The target was a thioredoxin-family protein from Persicobacter, and the binder was an antibody Fv made of a heavy (H:) and a light (L:) variable domain. Structures and outcomes alike came from computation, and nothing here was tested by experiment. Residues were numbered sequentially along each chain, not by an antibody scheme.

Target sequence: MEANSPNIKSLSETDYRSSIQERQRAVVLFTAPWCGMCKRLKPLFAAKSVEFPAIDFFTVDIGQFPDLRKEANVTSLPFFATYKEGVLQAHQATNKPDVFINLLKSLLDD

Starting design: VH: EVQLEESGPELVRPGTSVKISCKASGYTSTVKRLGWVKQRPGHGFEWIGDIRLRTDVVTNNEKFRGKAILTADTSSSTAYMQLSSLTSEDSAVYFCARYNGKIFYLDYWGQGTSVTVSS VL: DIVLTQAAFSNPVTLGASASISCRSSKSLVVYKDKNFLYWYLQKPGQSPQLLIYQASNRFSGAPDRFSGSGSGTDFTLRISRVEAEDVGVYYCAQGLQLPVTFGGGTKLEIK

Structure prediction before any mutation:
């Protein structure tokens, strides 16, 4: 499974906010080329993008766009940020699948 | 209508822990996410974090990570905050508040719990 | 963190006059087009905060109609027409766009 599957969009500084703001529900995975656990999580991220069609899935490479860490106070990698209607809901550094899945479930709650 | 009742005032010694509660009543089906806010003179309001009752997902202000531990009991619509390793900087009024998902912010607040850390 | 700046005191007003309270944000709070994630609270002496205005300009349920909010982006104003004695307290702006949630320092309304 690829991090850039049809259901996942990679974001840059020019489209981060506009992409997030036009979505009802979004999750962003922050990654870097040196992050081994990010590579391990990408297949799960891709599988969940199919399983959760009500959530739009995005990635950010902080190696290319380090200033995007400020959007969600990214502390360490892998890092997840969730949004409803452009409003940041949660931000969490985790490499645990069950913590990630609970972030997705929480995003579906009102 | 929702009402939030916080536990009573606490007078505690430095280095100890305290656990305060926030119980929702009224239309409790609308209470899905409860936040905690610290207020002390000269420092205004500081958001500590919030907890989602169904999933136990916590969002922390990184300033309070390790200081405040948020838990919940969904069956009783009650949120808890444990403050550890208390110092005089922890003396404050602590509010709980309901996050309203339709306006994306805190709407109804509890009456506040005064915590005084005294040697 | 997003910093919200308020003056500590309003200009004193007489009962029945209008008051204005300003809030400036270190970052724009507008989300695509026109949603501004700026909120106004009143804390009366000895009480918990009450939400007055949500998303810059919308009056919350129970807030008197003499309270109104305006502004967009980084500059916001709370206006109180026909100030009453019960309006005494500290007014806080707050932002909900980015974590951590942050509050302004508060502006105390003074009556002459």
């Amino acid at each position: 499974m690829e991090a850039n599957s049809p259901n996942i969009k990679s974001l840059s500084e020019t489209d981060y906010r506009s992409s997030i703001q036009e979505r009802q529900r979004a999750v962003v995975l922050f990654t870097a080329p040196w992050c081994g656990m990010c590579k391990r999580l990408k297949p799960l991220f891709a599988a969940k993008s199919v399983e959760f069609p009500a959530i739009d899935f995005f990635t950010v490479d902080i190696g290319q766009f380090p200033d995007l860490r400020k959007e969600a106070n990214v502390t360490s990698l892998p890092f997840f940020a969730t949004y409803k209607e452009g409003v940041l809901q949660a931000h969490q550094a985790t490499n645990k699948p069950d913590v990630f899945i609970n972030l997705l479930k929480s995003l579906l709650d009102d | 209508e929702v009402q939030l009742e916080e536990s009573g005032p606490e007078l505690v010694r430095p280095g100890t822990s305290v656990k305060i509660s926030c119980k929702a009543s009224g239309y409790t089906s609308t209470v899905k996410r409860l936040g905690w806010v610290k207020q002390r003179p000269g420092h205004g309001f500081e958001w500590i974090g919030d907890i989602r009752l169904r999933t136990d997902v916590v969002t922390n202000n990184e300033k309070f990570r390790g200081k405040a531990i948020l838990t919940a009991d969904t069956s009783s619509s009650t949120a808890y905050m444990q403050l550890s390793s208390l110092t005089s900087e922890d003396s404050a009024v602590y509010f709980c508040a309901r996050y309203n998902g339709k306006i994306f912010y805190l709407d109804y607040w509890g009456q506040g719990t005064s915590v005084t850390v005294s040697s | 963190d997003i910093v919200l700046t308020q003056a500590a005191f309003s200009n004193p007003v007489t009962l029945g006059a209008s008051a204005s309270i300003s809030c400036r944000s270190s970052k724009s709070l507008v989300v695509y087009k026109d949603k501004n994630f700026l909120y106004w609270y009143l804390q009366k002496p000895g009480q918990s905060p009450q939400l007055l205005i949500y998303q810059a300009s919308n009056r919350f349920s129970g807030a008197p109609d003499r309270f109104s909010g305006s502004g967009s982006g980084t500059d916001f104003t709370l206006r109180i027409s026909r100030v009453e004695a019960e309006d005494v307290g500290v007014y806080y702006c707050a932002q909900g766009l980015q974590l951590p949630v942050t509050f302004g320092g508060g502006t105390k309304l003074e009556i002459k």

In the starting model, both chains met a surface built from a strand (target Val87 to Gln92), the loop before it, and the C-terminal helix and tail. The heavy chain covered the helix. H:Arg54 in CDR-H2 formed a salt bridge with target Asp109, H:Thr55 and H:Val57 packed nearby around target Ser106, and H:Arg33 and H:Arg52 hydrogen-bonded to target Gln89. From CDR-H3, H:Phe104 lay against target Lys84, Glu85 and Val87. On the light chain, L:Tyr32 and L:Phe37 in CDR-L1 reached target Gln21 and Val87, while L:Leu99 in CDR-L3 touched target Leu88 and His91. This was the first working design.

## Mutant 1: H:p.Arg52His/L:p.Leu99Phe

This mutant scored below the working design, which therefore stayed unchanged. H:Arg52, in CDR-H2, had hydrogen-bonded to the backbone of target Gln89 and packed on Ser106. L:Leu99, in CDR-L3, had packed on target Leu88 and His91, with its own backbone hydrogen-bonded to Asn73. The mutant could not be placed reliably on the target, so its new contacts could not be read and the lower score had no structural explanation.

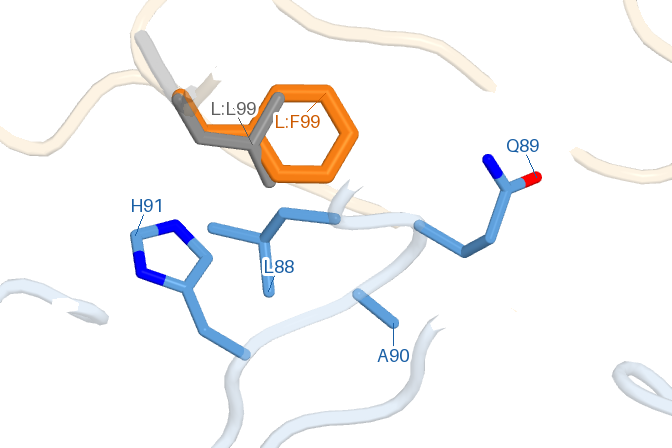
L:p.Leu99Phe laid onto the earlier design's pose, with the old side chain gray, the new one orange and target residues Leu88, Gln89, Ala90 and His91 blue. In every panel, a dashed line is a polar contact in that particular model; the text goes by what most predictions agree on, which may be fewer bonds.

## Mutant 2: H:p.Val57Arg/L:p.Lys27Tyr

The calculation disfavored this pair, and neither mutation was kept. H:Val57, in CDR-H2, had packed on target Asn102, Leu103 and Ser106. L:Lys27, in CDR-L1, had sat near target Arg17, which carries the same charge. Again the model gave no trustworthy placement. A long, charged arginine probably suited the partly greasy surface around Leu103 less well than valine did, but the mutations came together and the contacts could not confirm this.

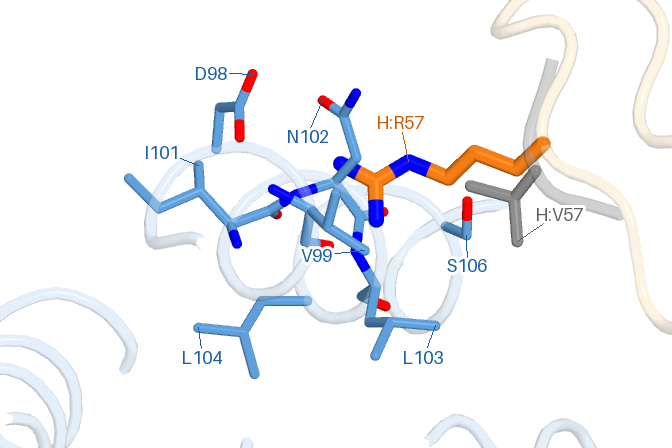
H:p.Val57Arg laid onto the earlier design's pose, near target residues Asn102, Leu103 and Ser106.

## Mutant 3: H:p.Arg52His/L:p.Phe37Leu

Here the score rose above that of the working design, and both mutations were carried forward. H:Arg52 had bonded to the backbone of target Gln89 and packed on Ser106. H:His52 gave up the Gln89 bond, kept Ser106, and gained packing and a hydrogen bond with Asp109. L:Leu37, in CDR-L1, still packed on target Val87, as L:Phe37 had. Nearby, H:Lys32 formed a new salt bridge with Asp109. The added polar and charged contacts at Asp109 may have helped, though the two mutations were not separated.

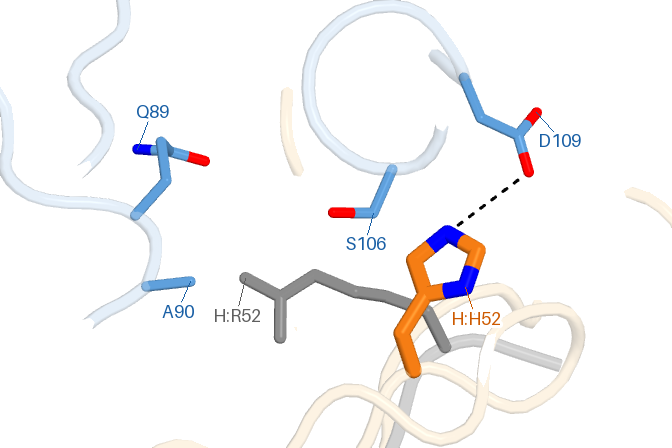
H:p.Arg52His near target residues Gln89, Ala90, Ser106 and Asp109.

## Mutant 4: H:p.Tyr99Lys/L:p.Leu99Phe

This mutant was predicted to be strongly beneficial and became the working design. H:Tyr99, in CDR-H3, had hydrogen-bonded to target Gln89, whereas H:Lys99 made only marginal contact with Leu88 and Gln89. L:Phe99 packed across target Leu88, Gln89, Ala90 and His91, a wider stretch than L:Leu99 had covered, although the backbone bond to Asn73 was absent from this model. H:Arg33 also shifted, gaining a hydrogen bond to Ser106 and a salt bridge with Asp110. The larger aromatic ring plausibly contributed by covering more of the strand, but its share could not be separated from that of H:Lys99.

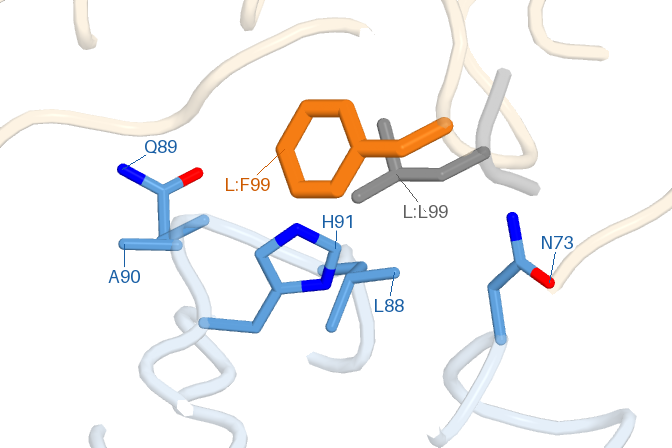
L:p.Leu99Phe near target residues Asn73, Leu88, Gln89, Ala90 and His91.

## Mutant 5: H:p.Arg33Tyr/H:p.Val57Leu

Predicted to be strongly deleterious, this pair was dropped. H:Arg33, in CDR-H1, had held target Asp110 through a salt bridge and Ser106 through a hydrogen bond. H:Tyr33 kept only a hydrogen bond, now to the backbone of Ser106. H:Leu57 still packed on target Gln92 and Leu103 but no longer on Asn102 or Ser106. The salt bridge between H:Lys32 and Asp109 vanished too. Loss of positive charge facing the acidic tail was a likely cause, with an unknown share due to H:Leu57.

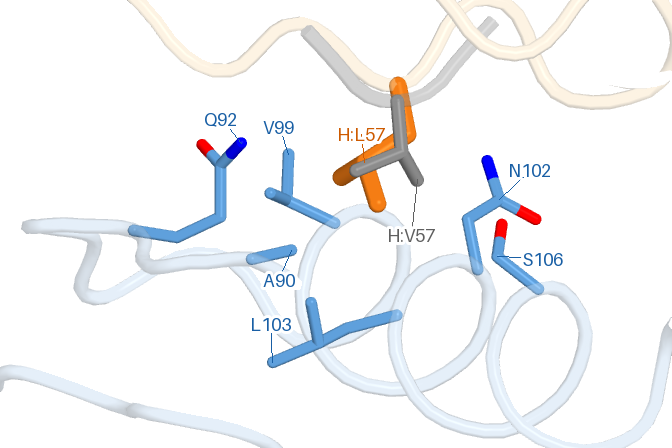
H:p.Val57Leu near target residues Gln92, Asn102, Leu103 and Ser106.

## Mutant 6: H:p.Arg54Met/H:p.Gly101Ser

The calculation called this mutant neutral, and the working design was left as it was. H:Arg54, in CDR-H2, had formed a salt bridge with target Asp109; H:Met54 could only pack against it. In CDR-H3, H:Ser101 kept the backbone hydrogen bond to target Lys84 that H:Gly101 had made. H:Lys32 added packing on Asp109, which may have offset part of the lost charge pairing.

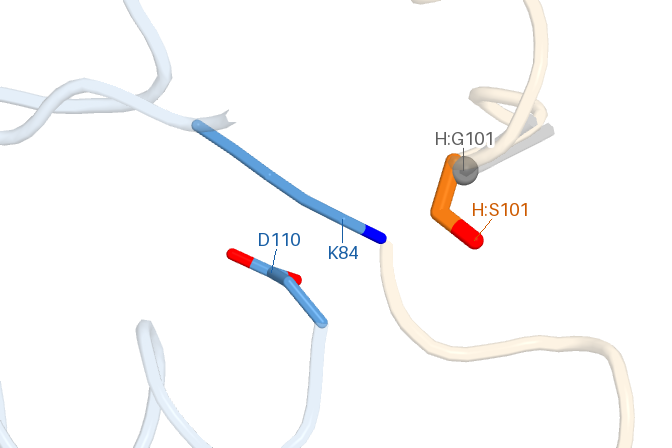
H:p.Gly101Ser near target residues Lys84 and Asp110.

## Mutant 7: H:p.Leu106Tyr/L:p.Val31Pro

Both mutations entered the working design, because together they were favored by the calculation. Neither gave an obvious reason. H:106, in CDR-H3, had no steady contact with the target as leucine or as tyrosine. L:Val31, in CDR-L1, had packed on target Gly86, while L:Pro31 made only glancing contact with Arg17 and Gly86. Elsewhere, L:Gln98 gained a hydrogen bond to the backbone of Glu71 and H:Gly101 lost its backbone bond to Lys84. These contacts did not account for the predicted gain.

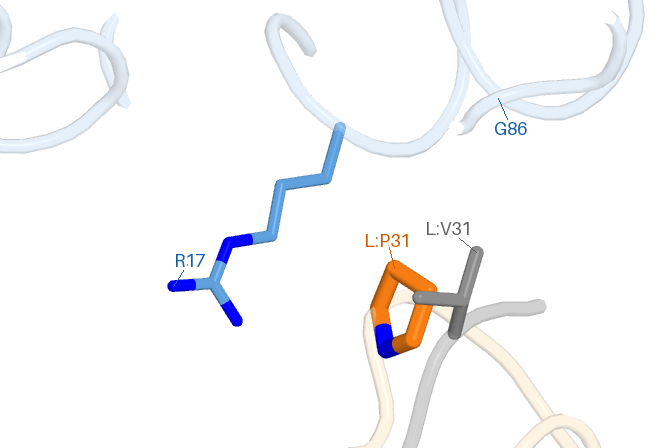
L:p.Val31Pro near target residues Arg17 and Gly86.

## Mutant 8: H:p.Thr59Ala/L:p.Gly96Asn

This one scored below the working design and was not kept. H:Thr59, in CDR-H2, had packed on target His91 and hydrogen-bonded to its backbone. H:Ala59 lacked the hydroxyl group and was left with weak contacts along Gln89 to His91, although the backbone of neighboring H:Asn60 picked up a bond to His91. L:96, in CDR-L3, stayed at the edge of target Val87 as glycine or asparagine. Loss of the threonine's polar group was the likelier cause, but the mutations were not tested apart.

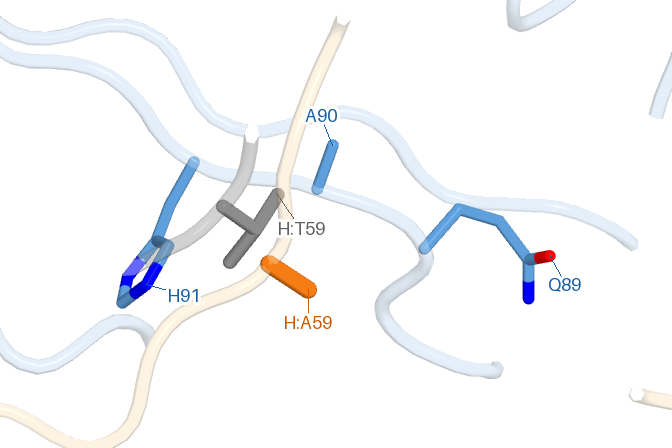
H:p.Thr59Ala near target residues Gln89, Ala90 and His91.

## Mutant 9: H:p.Arg33Tyr/L:p.Pro100Ser

The mutant fell far below the working design. H:Arg33 had bonded to target Ser106 and formed its salt bridge with Asp110, while L:Pro100, in CDR-L3, had only grazed Asn73. Neither replacement could be placed dependably. Tyrosine has no positive charge to offer Asp110, which would fit the drop, but no contact was available to show it.

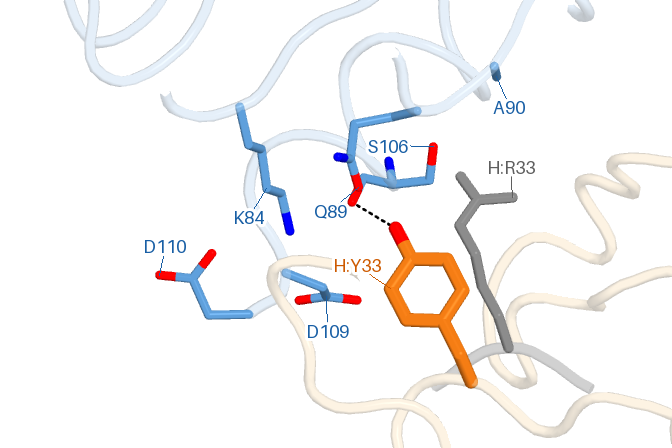
H:p.Arg33Tyr near target residues Ser106, Asp109 and Asp110.

## Mutant 10: H:p.Arg33Asp/L:p.Phe99Met

Strongly disfavored by the calculation, this pair was also set aside. H:Asp33 made no steady contact where H:Arg33 had engaged target Ser106 and Asp110, and H:Lys32 lost its hold on Asp109. L:Phe99 had packed on Leu88 through His91 with a backbone bond to Asn73; L:Met99 kept only Leu88 and His91. Placing a negative charge near the acidic tail probably caused repulsion, while the shrunken light-chain contact may have added to the loss.

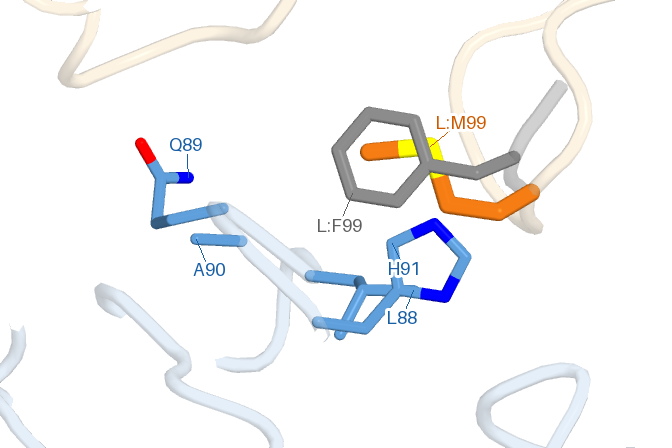
L:p.Phe99Met near target residues Leu88, Gln89, Ala90 and His91.

## Mutant 11: H:p.Val57Leu/H:p.Phe104His

The predicted effect was severely deleterious, so the working design stood. H:Leu57 retained target Gln92, Asn102 and Leu103 but lost the Ser106 packing of H:Val57. In CDR-H3, H:His104 kept Lys84 and Val87 but not Glu85, which H:Phe104 had also touched. H:Arg33 lost its hydrogen bond to Ser106, though other residues gained bonds there. A smaller, more polar ring at H:104 may have suited Val87 less well, but the modest contact changes did not fully explain so large a fall.

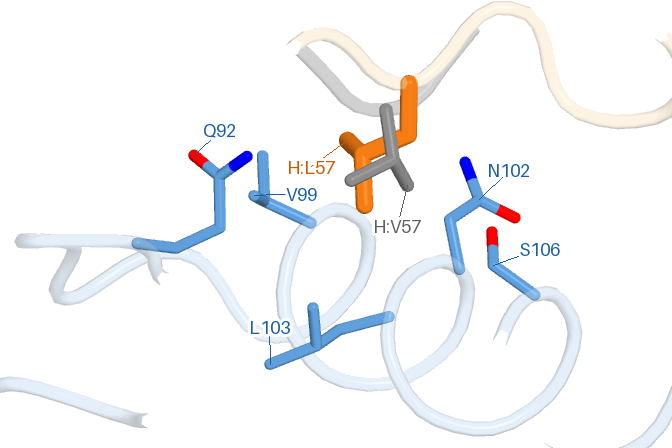
H:p.Val57Leu near target residues Gln92, Asn102, Leu103 and Ser106.

## Mutant 12: H:p.Val57Ala/L:p.Phe99His

Its score was far below that of the working design. H:Ala57 only skimmed target Gln92 and Ser106, losing the broader packing of H:Val57. L:His99 kept the backbone bond to Asn73 and gained a hydrogen bond to target His91, yet it no longer packed on Gln89 or Ala90. L:Tyr32 and L:Gln98 lost hydrogen bonds as well. Lost nonpolar bulk at both positions was a reasonable explanation, and the new polar bond did not make up for it.

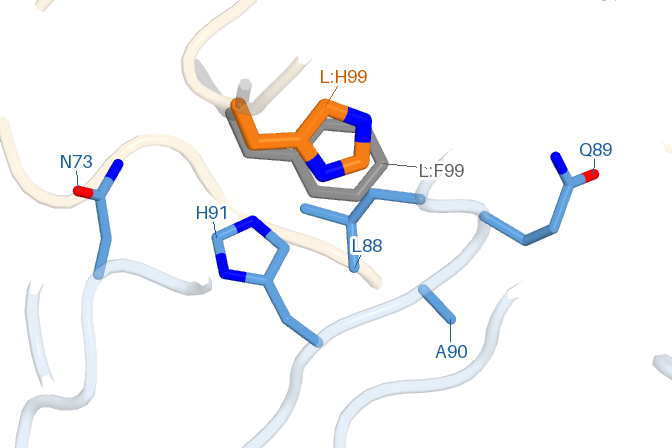
L:p.Phe99His near target residues Asn73, Leu88, Gln89, Ala90 and His91.

## Mutant 13: H:p.Gly101Thr/L:p.Phe99Trp

A large predicted loss kept this mutant out of the working design. H:Thr101 gained a backbone hydrogen bond to target Lys84 and packing on Asp110, where H:Gly101 had made only slight contact. L:Trp99 still packed on Leu88, Gln89 and His91 but lost Ala90 and the backbone bond to Asn73. L:Tyr32 also let go of Glu85 and Gly86. Tryptophan may have been too large for the space that phenylalanine filled, although H:Thr101 could have contributed.

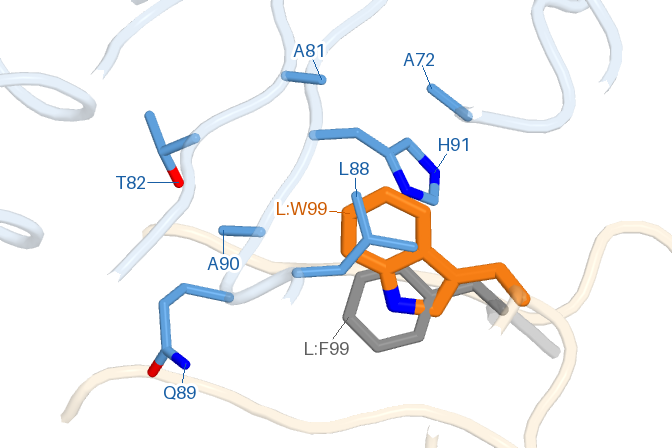
L:p.Phe99Trp near target residues Leu88, Gln89, Ala90 and His91.

## Mutant 14: H:p.Thr55Lys/L:p.Phe99Ala

This pair, too, was predicted to be highly deleterious. H:Thr55, in CDR-H2, had packed on target Lys105 and Ser106, and L:Phe99 had packed along the strand from Leu88 to His91. The mutant had no reliable placement to compare. Alanine would remove most of the aromatic bulk, and lysine would bring a positive charge near target Lys105; either could have hurt.

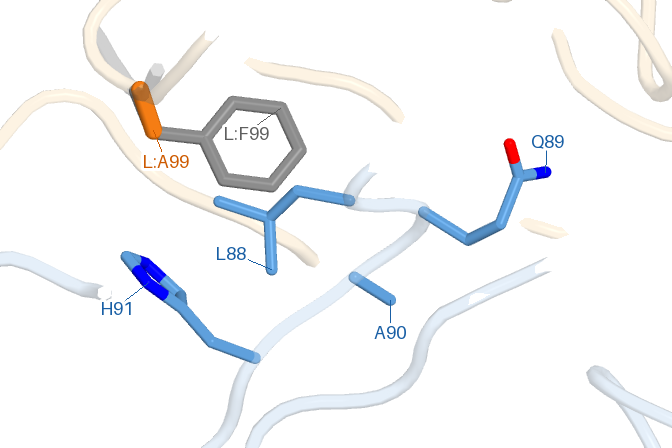
L:p.Phe99Ala laid onto the earlier design's pose, near target residues Leu88, Gln89, Ala90 and His91.

## Mutant 15: L:p.Tyr32Phe/L:p.Leu37Val

The working design scored above this mutant and was retained. L:Tyr32, in CDR-L1, had packed on target Gln21, Glu85 and Gly86 and hydrogen-bonded to the backbone of Glu85. L:Phe32, without the hydroxyl, kept only Gln21. L:Val37 still packed on Val87, as L:Leu37 had. The missing hydroxyl was the more visible cause, though the smaller side chain at L:37 could not be ruled out.

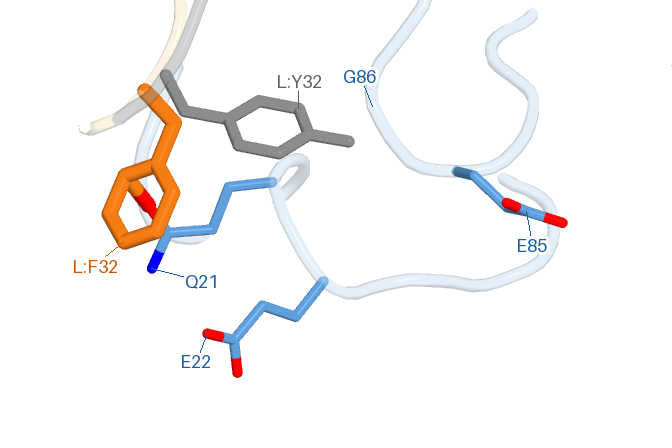
L:p.Tyr32Phe near target residues Gln21, Glu85 and Gly86.

## The final design

The best design overall was the one adopted at mutant 7. It differed from the start by H:p.Arg52His/H:p.Tyr99Lys/H:p.Leu106Tyr/L:p.Val31Pro/L:p.Phe37Leu/L:p.Leu99Phe and was predicted to be far better than it.

Final design: VH: EVQLEESGPELVRPGTSVKISCKASGYTSTVKRLGWVKQRPGHGFEWIGDIHLRTDVVTNNEKFRGKAILTADTSSSTAYMQLSSLTSEDSAVYFCARKNGKIFYYDYWGQGTSVTVSS VL: DIVLTQAAFSNPVTLGASASISCRSSKSLVPYKDKNLLYWYLQKPGQSPQLLIYQASNRFSGAPDRFSGSGSGTDFTLRISRVEAEDVGVYYCAQGLQFPVTFGGGTKLEIK

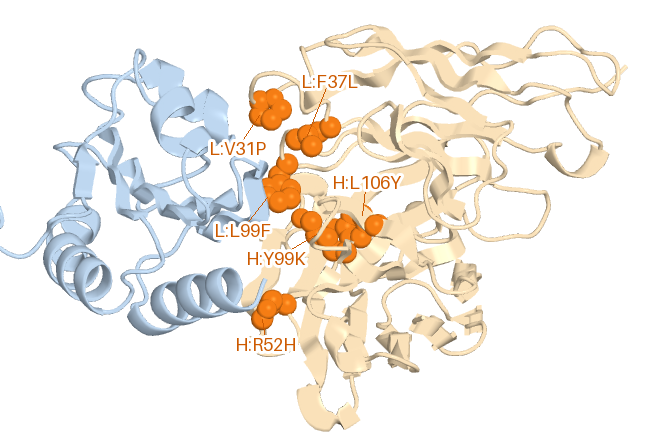
The whole final complex, with the target pale blue, the binder pale orange and the side chains that differ from the start shown as orange spheres.

## What this target wants from a binder

The predictions favored positive charge toward the acidic C-terminal end. H:Arg33 paired with target Asp110, and every mutant that replaced it, twice with tyrosine and once with aspartate, fell far behind, though always alongside a second mutation. H:Lys32 and H:His52 engaged Asp109; histidine at H:52 lost in one pairing and won in another, so its value seemed to depend on its surroundings. H:Arg54 looked more replaceable, since methionine there was neutral beside H:Ser101.

Along the strand from Leu88 to His91, the predictions favored phenylalanine at L:99. Methionine, histidine, tryptophan and alanine all fared much worse, each with a partner mutation. Phenylalanine itself failed in its first pairing, so the rest of the interface mattered too.

Beside the helix, a compact nonpolar side chain at H:57 was favored: valine outlasted arginine, leucine and alanine, again never tested alone. Threonine at H:59 and tyrosine at L:32 were worth keeping for their hydrogen bonds to the target's backbone, and nonpolar side chains at H:104 and L:37 suited Val87. The benefit credited jointly to H:Tyr106 and L:Pro31 remained unexplained.

The predictions advised against negative charge at H:33, and against shrinking, enlarging or adding polarity to the ring at L:99. They gave weaker warnings about added positive charge at H:55 or H:57, where the models could not be read.